Fitting an antibody to a basic site on a ToxN/AbiQ toxin

A surface rich in lysine and arginine poses a double problem. Its charged groups need partners that compensate for displaced water, while the hydrocarbon stems beneath them offer room for nonpolar packing. The target here, a ToxN/AbiQ family toxin from a type III toxin-antitoxin system of Lactobacillales, presents such a site.

Target sequence: MKLYNVEDNYVDFLKTFDSKVPDNKIEKRPFVGVVFTISGYNFFAPLSSPKLKHRRMSNAADFHKINGGSQGAINFNNMIPIPNSELILIDIDNITDEDYKNLLNSQLRFINSVQEILKKKAEKLYRLVGSDDRILSNNQIKIKQRCINFGLLQEKMQEFK

Starting antibody Fv: VH: QITLKESGPTLVKPTQTLTLTCTFSGFSLSTDDIDISWIRQPPGKALEWLASINMNDYEEYNPSLKSRLTVTKDTSKNQVVLTMTNMDPVDTATYYCARADDDVFDYWGQGTLVTVSS VL: DIQMTQSPSSLSTSVGDRVTITCRASQDISNRLAWYQQKPGKAPKLLIYDASKLYSGVASRFSGSGSGTDFTFTISSLQPEDVATYFCQQGYDVSFTFGQGTKLEIK

The two are predicted to dock like this:
């Protein structure tokens, strides 16, 4: 997998339909992908900056710590479908901030070491959000309630121009 | 426009349980960078952080008060609820709910004064 | 807990003067330090975040500096509307803590 920034116009477009779409940080928020593909839609999940709380948080169906939380986390609950035209590949080798460069390299090394686990997590979460509440546990309903409406954003992606 | 507003009782008796509701608008809990926190200020004293909850339902509590505090959220209502048990007159304070963005409190409610007395 | 100690506890000075308030953390908190202004009967207002970054809409006479354990808040030229209590806050550990405050008055 690789790390990307995303065009602000696209993220802002999606945000008008679902307020859980993450703040793009003026095209500086990293996204990891492709974490999941369905019917030609490629999904990408946003990264959060490292914080001490990440070490204390547990992995969940919609959340995954990077290097035990010492290097931030992946928010699968905020994953979005992104067309190739709206992706900006992060060229890590050309980053001048050495601390940030080292962080991204280490994060990506972890991500690729467990990429099959992450891809299965994204697929399972997509199916959970698309499930009828009547077949979900109380914990699964709570997880579904904090997720983006993945199906709606797939529809809206087709309308972006 | 981002707003937060505290609601609940303004007078409680010692040993009673306090329940406060924070109703917010103009933003959503969209990443784990955004928290809703409860912070109190006794008259003429420093601010004291009580509890936080984020979009992943991760809860944090002031260690000295942890046994007395519960924070919950209802995403469908844009509400966060604080429960504090066994109230004492020393708990008399203005209680604020605030948004933390990247661990900095950028938006605050107006606060509600809670008086604990017989 | 990360203890935040402010100095001085109160300060009285004249309009136009330079004001300096310090905050010391009991451990290294990197640059994860914010400054707030609080007027009587009001909620705190964010002024400075990440030790030195001016929050949107805040007057440029306010500034901050420092990293690690020692931080400084400065008002370059005191205005009458700056009469308030000022607090520092660490955002390094999720158990957020505040300084005890500095009450600023005009002579």
């Amino acid at each position: 997998m690789k790390l990307y920034n995303v065009e602000d116009n696209y993220v802002d477009f999606l945000k008008t339909f679902d307020s859980k779409v993450p703040d793009n940080k003026i095209e500086k928020r990293p996204f990891v992908g492709v974490v999941f593909t369905i019917s030609g839609y490629n999904f990408f999940a946003p990264l959060s900056s490292p914080k001490l709380k990440h070490r204390r948080m547990s992995n969940a169906a919609d959340f995954h710590k990077i290097n035990g939380g010492s290097q931030g986390a992946i928010n699968f609950n905020n994953m979005i479908p992104i067309p190739n035209s709206e992706l900006i590949l992060i060229d890590i080798d050309n980053i001048t901030d050495e601390d940030y460069k080292n962080l991204l390299n280490s994060q990506l090394r972890f991500i690729n070491s467990v990429q099959e686990i992450l891809k299965k997590k994204a697929e399972k979460l997509y199916r959970l959000v698309g499930s009828d509440d009547r077949i979900l546990s109380n914990n699964q309903i709570k997880i579904k309630q904090r997720c983006i409406n993945f199906g709606l954003l797939q529809e809206k992606m087709q309308e972006f121009k | 426009q981002i707003t937060l507003k505290e609601s609940g009782p303004t007078l409680v008796k010692p040993t009673q349980t306090l329940t406060l509701t924070c109703t917010f608008s103009g933003f959503s809990l969209s990443t784990d960078d955004i928290d809703i926190s409860w912070i109190r200020q006794p008259p003429g004293k420093a601010l004291e952080w009580l509890a936080s909850i984020n979009m992943n339902d991760y809860e944090e509590y002031n260690p000295s008060l942890k046994s007395r505090l519960t924070v919950t959220k209802d995403t469908s209502k844009n509400q966060v609820v604080l429960t504090m048990t066994n109230m004492d007159p020393v708990d008399t304070a203005t209680y604020y709910c605030a948004r933390a963005d990247d661990d900095v409190f950028d938006y605050w409610g107006q606060g509600t004064l809670v008086t604990v007395s017989s | 807990d990360i203890q935040m100690t402010q100095s001085p506890s109160s300060l009285s000075t004249s309009v136009g003067d330079r004001v300096t308030i310090t905050c010391r953390a009991s451990q290294d908190i990197s640059n994860r330090l914010a400054w707030y202004q609080q007027k009587p009967g009001k909620a705190p207002k964010l002024l400075i975040y990440d030790a030195s970054k001016l929050y949107s809409g805040v007057a440029s006479r306010f500034s901050g500096s420092g990293s690690g354990t020692d931080f400084t808040f400065t008002i370059s030229s005191l205005q009458p509307e700056d009469v308030a209590t000022y607090f520092c806050q660490q955002g390094y550990d999720v158990s957020f803590t505040f300084g005890q405050g500095t009450k600023l008055e005009i002579k």

The structures and binding effects described here are computed, and only experiments could confirm them. Numbering is sequential along each chain. Antibody residues are labelled heavy or light, and all others belong to the target. Each variant is built on and compared with the baseline, the best design so far, and its replacements are kept only if it becomes the new baseline.

1. Heavy S30P replaces a CDR-H1 serine that rests against Lys20 and makes a backbone hydrogen bond with Asn78. Its predicted effect is to reduce binding sharply relative to the baseline. No reliable bound structure emerges. Proline restricts the backbone, which this loop may tolerate poorly without other changes.

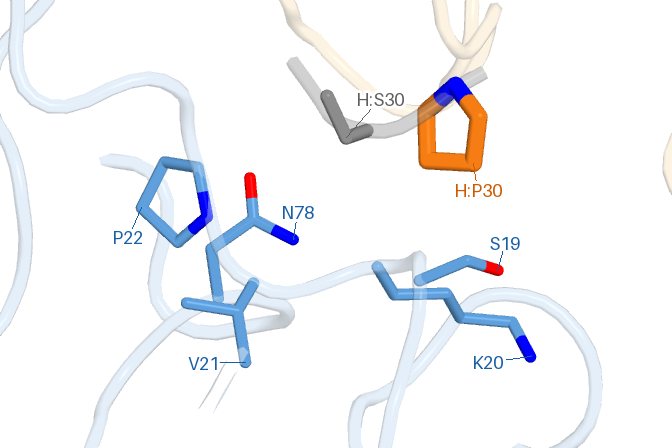
Heavy S30P near Lys20 and Asn78, with the old side chain gray, the new one orange and target residues blue. Throughout, dashed lines are the polar contacts of just the one model drawn; the text goes by what most predictions agree on, which may be fewer bonds.

2. Heavy D35E, N54L and D57E lengthen the aspartates paired with Lys53 and Arg146 and replace an asparagine that grazes Lys53 and Met57. The variant is predicted to underperform the baseline. Its placement is uncertain, and no single replacement can be blamed.

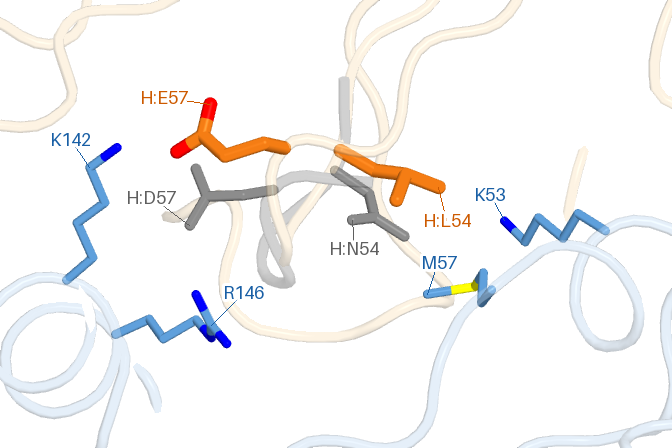
Heavy N54L and D57E with Lys53, Met57, Lys142 and Arg146.

3. Heavy D33E and Y58N alter an aspartate salt-bridged to Arg29 and a tyrosine lying against Arg56 and Met57. Predicted affinity stands far below that of the baseline. Without a dependable structure, a misplaced carboxylate and lost aromatic packing are both plausible causes.

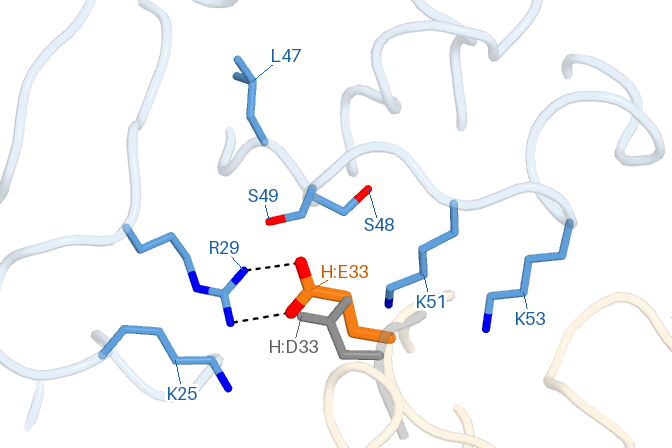
Heavy D33E beside Arg29, Ser48 and Lys51.

4. Heavy D103Q neutralizes a CDR-H3 aspartate that touches Lys51 and forms a salt bridge with it. Modelled recognition of the target is far better, and this variant becomes the baseline. Glutamine keeps the packing without the salt bridge. Light Val94 gains contact with Leu52 and Arg56, while light Asp93 loses both. The contacts do not readily explain the gain, though removing a charge beside heavy Asp101 and Asp102 may ease repulsion or the cost of shedding water.

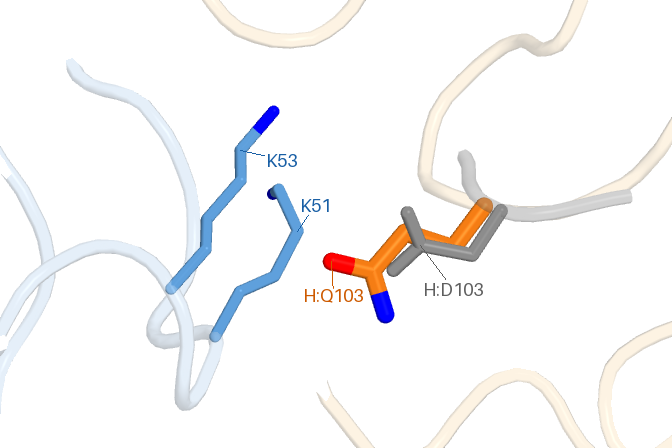
Heavy D103Q with Lys51 and Lys53.

5. Heavy D102W replaces an aspartate bonded to Ser49 and Lys51, and light V94E a valine nestled against Leu52, Lys53 and Arg56. Computed binding trails the baseline by a wide margin, with no trustworthy pose. Losing the salt bridge, adding bulk or placing a charge beside Leu52 could each contribute.

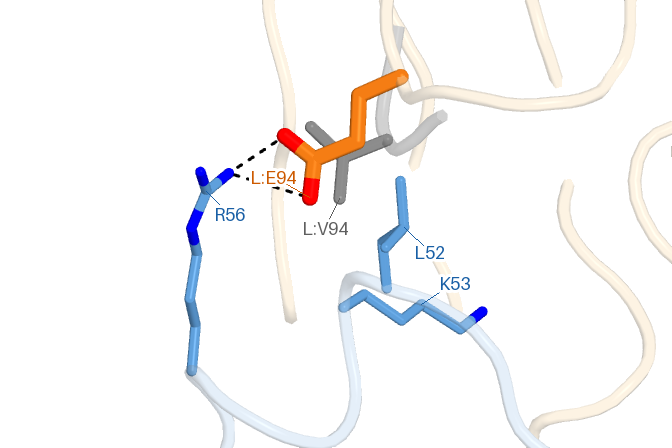
Light V94E among Leu52, Lys53 and Arg56.

6. Heavy S30P is applied to the current baseline, where the serine touches Lys20 and hydrogen-bonds to its backbone. The expected effect is a large reduction in binding. Proline still touches Lys20 but cannot donate the hydrogen bond, and it apparently gains too little in return.

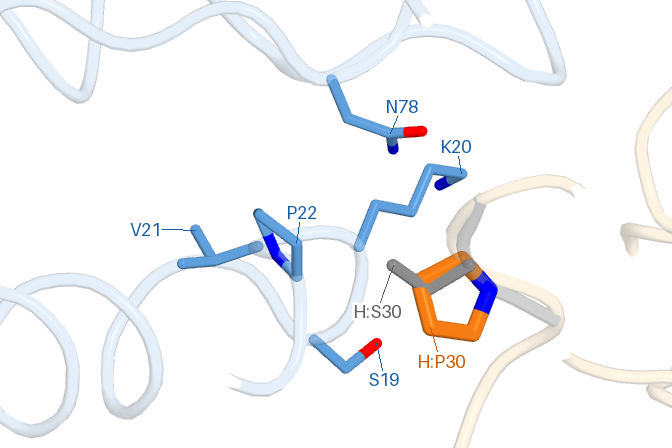
Heavy S30P beside Ser19, Lys20 and Pro22.

7. Light V94T puts a hydroxyl in place of a methyl on the CDR-L3 valine contacting Leu52, Lys53 and Arg56. In the prediction, this antibody underperforms the baseline. Threonine keeps Lys53 and hydrogen-bonds to Arg56, but gives up Leu52. In this setting, the new bond may not repay the lost packing.

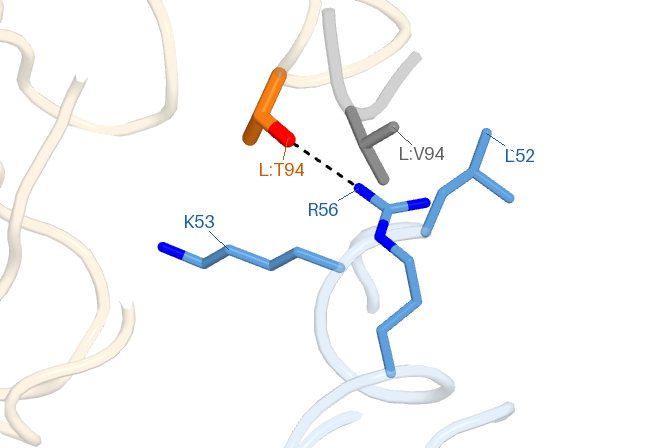
Light V94T with Leu52, Lys53 and Arg56.

8. Heavy M55W and N56L come with light V94T. In CDR-H2, the methionine touches Lys20 and Arg146 and the asparagine touches Met57, while the light-chain valine sits as before. Computed affinity stands below that of the baseline. Tryptophan and leucine both reach Phe63 and Arg146, and threonine bonds to Arg56, but heavy Ser30 loses its bond to Lys20. The new packing may come at the expense of CDR-H1's fit.

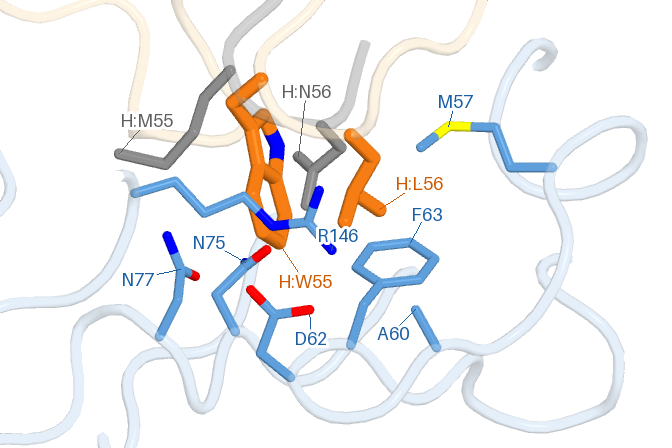
Heavy M55W and N56L near Met57, Phe63, Asn77 and Arg146.

9. Heavy S28K replaces a serine hydrogen-bonded to Ser19. Predicted recognition is poorer. Lysine only brushes Ser19 and Lys20, and heavy Thr31 loses its packing against Pro22, Asn75 and Asn78. A long cation next to Lys20 is probably a poor substitute for a short hydrogen-bond partner.

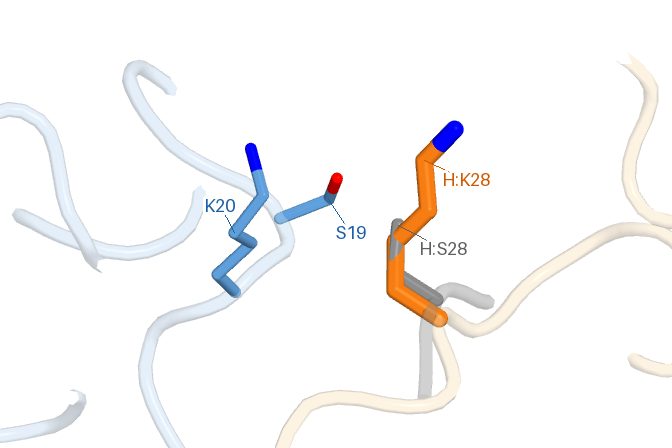
Heavy S28K beside Ser19 and Lys20.

10. Heavy S30P and D32V change the serine at Lys20 and an aspartate that hydrogen-bonds to Ser48, His54 and Asn75. Modelled binding trails that of the baseline. Valine settles against Pro22, Arg29, Pro46, Ser48 and Asn75, while proline touches Lys20 and Arg146 and makes backbone bonds with Asn77 and Asn78. Here the new arrangement seems not to make up for the polar network it displaces.

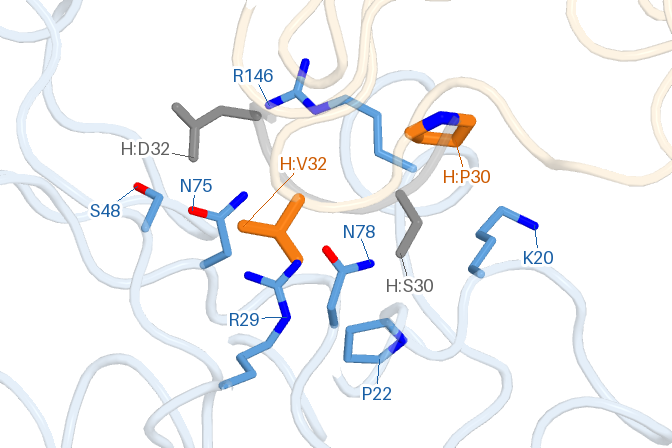
Heavy D32V and S30P near Lys20, Pro22 and Arg29, with the previous antibody laid onto the new pose.

11. Heavy D33I puts a hydrocarbon in place of the carboxylate bridging Arg29 and Lys51. What this does to predicted binding is reduce it greatly. No convincing complex emerges, plausibly because isoleucine can pair with neither charge.

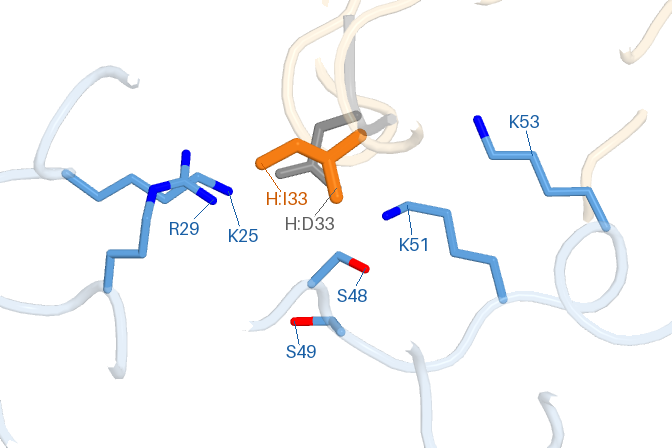
Heavy D33I with Arg29, Ser48 and Lys51.

12. Heavy T31Y, D33W and D102N replace a threonine touching Pro22, Asn75 and Asn78, and both aspartates paired with Lys51. The variant is expected to underperform the baseline severely. Its pose is unresolved, so lost charge pairing cannot be separated from crowding by the new rings.

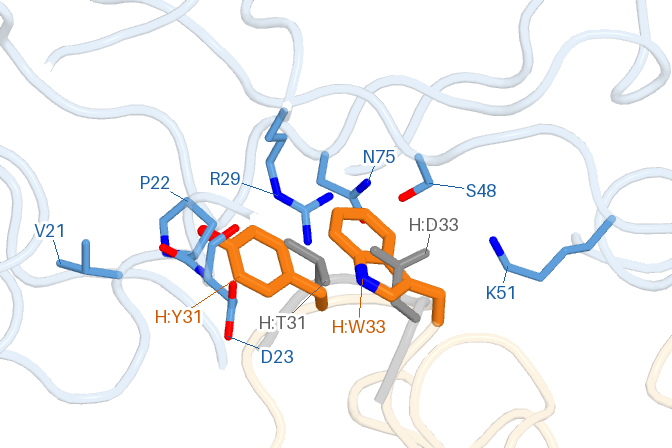
Heavy D33W and T31Y near Pro22, Arg29 and Lys51, with the variant laid onto the earlier design's pose.

13. Heavy M55N and light V94T replace the methionine against Lys20 and Arg146 and the valine against Leu52, Lys53 and Arg56. Predicted affinity stands above that of the baseline, and both replacements carry forward. Asparagine hydrogen-bonds to Lys20 and the Arg146 backbone, and threonine to Arg56. Because light V94T alone is unfavorable on the same baseline, the gain points to heavy M55N, by itself or in cooperation with it. A compact amide probably suits these polar neighbors.

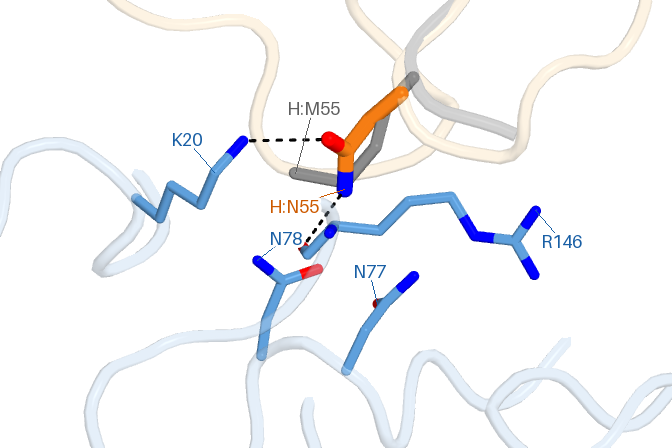
Heavy M55N among Lys20, Asn77, Asn78 and Arg146.

14. Heavy S30P, D32V and D35E change the serine at Lys20, the aspartate bonded to Ser48, Lys53, His54 and Asn75, and an aspartate that now lacks a steady partner. Computed recognition is better, making this the baseline. Proline and valine make the same contacts as in variant 10, and glutamate forms a salt bridge with Lys53. Its longer reach may supply the pairing that heavy Asp32 gives up. The baseline has also changed since variant 10, however, so glutamate cannot take sole credit.

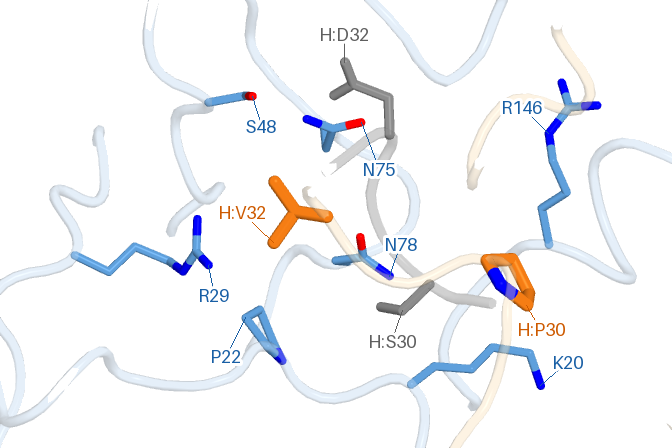
Heavy D32V and S30P near Pro22, Asn78 and Arg146, with the previous antibody laid onto the new pose.

15. Heavy D33G, N55Q and Q103D alter the aspartate engaging Arg29, Ser48 and Lys51, the asparagine now bonded to Asn75, and the glutamine against Lys51. Predicted binding falls far behind the baseline. Glycine makes no lasting contact and heavy Gln55 only skims Asn75 and Arg146, although heavy Asp103 regains its salt bridge. Any of the three could contribute, including the reversal of heavy D103Q.

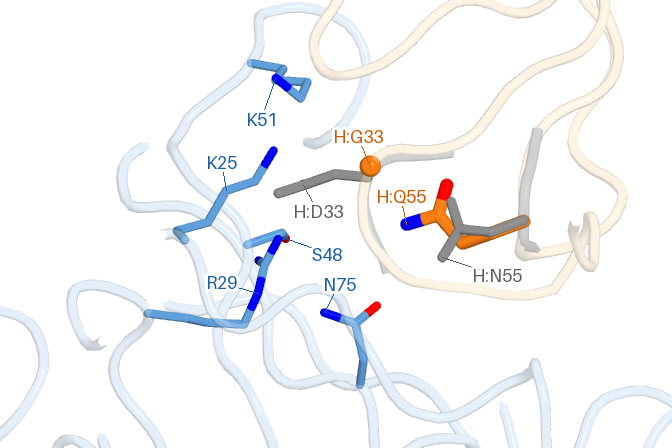
Heavy D33G and N55Q with Arg29, Lys51 and Asn75.

16. Heavy D57G, Y58H and D102R replace the aspartate paired with Arg146, the tyrosine against Arg56 and Met57, and the aspartate bonded to Ser49 and Lys51. The computed effect is a steep drop in binding, with no dependable structure. Removing two acids and adding a cation probably works against so basic a site, though the ring change may matter too.

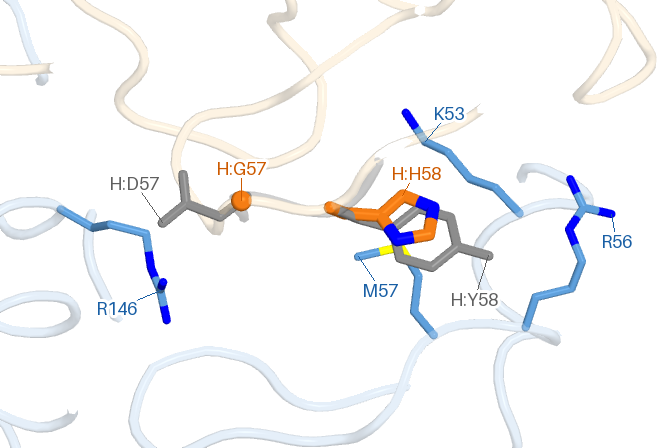
Heavy Y58H and D57G near Arg56, Met57 and Arg146, with the variant laid onto the earlier design's pose.

17. Heavy F27S and T31Y come with light T94Y. Heavy Phe27 has no stable target contact, heavy Thr31 touches Lys20, and light Thr94 engages Lys53 and Arg56. The antibody is predicted to underperform the baseline greatly. It docks differently, with heavy Tyr31 on Phe110 and Val114, light Tyr94 on Ser137 and Gln140, and heavy Ser27 unengaged. The tyrosines may not fit the original site, or the phenylalanine may support the shape of CDR-H1.

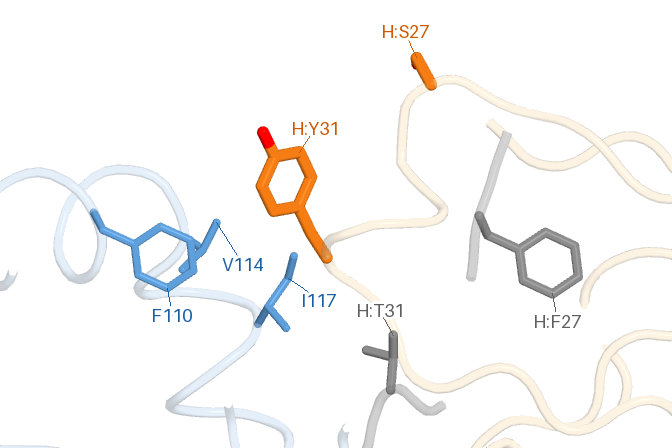
Heavy T31Y and F27S with Phe110, Val114 and Ile117, the previous antibody laid onto the new pose.

The best design is variant 14, which carries heavy S30P, D32V, D35E, M55N and D103Q with light V94T. Its interface is modelled with confidence, and it is predicted to bind far better than the starting antibody.

Final sequence: VH: QITLKESGPTLVKPTQTLTLTCTFSGFSLPTVDIEISWIRQPPGKALEWLASINNNDYEEYNPSLKSRLTVTKDTSKNQVVLTMTNMDPVDTATYYCARADDQVFDYWGQGTLVTVSS VL: DIQMTQSPSSLSTSVGDRVTITCRASQDISNRLAWYQQKPGKAPKLLIYDASKLYSGVASRFSGSGSGTDFTFTISSLQPEDVATYFCQQGYDTSFTFGQGTKLEIK

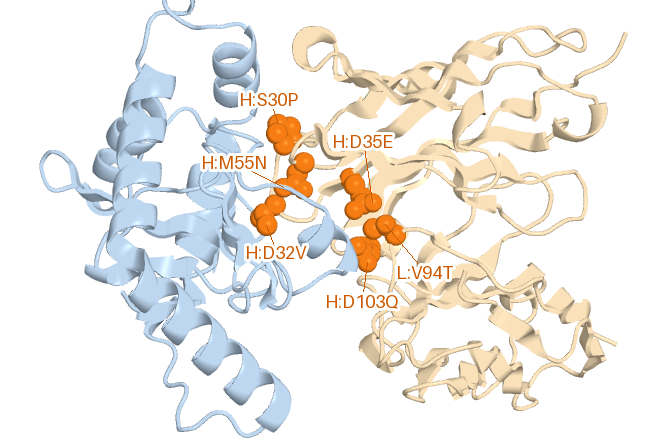
The final complex, with the target pale blue, the antibody pale orange and side chains that differ from the start as orange spheres.

The predictions favor acids placed to meet particular target charges: heavy Asp33 at Arg29 and Lys51, heavy Glu35 at Lys53, heavy Asp57 at Arg146 and heavy Asp102 at Lys51. Heavy Asp101 pairs with Lys25, and heavy Glu60 and light Asp93 with Arg56, though no variant tests these. More negative charge is not always preferred, since neutral glutamine does better at heavy position 103.

Between the charges, the favored design uses compact polar side chains at heavy positions 28, 31, 55 and 56 and light position 94, with heavy Tyr58 against Arg56 and Met57 and light Tyr92 against Leu52. Heavy Pro30 and Val32 add packing, but are favored only in the combination that includes heavy Glu35, just as light Thr94 is favored only alongside heavy Asn55. The predictions argue against lysine at heavy position 28 and against replacing heavy Asp33. They also disfavor every variant that removes heavy Asp102 or introduces tryptophan or tyrosine, although those changes are seen only together with others.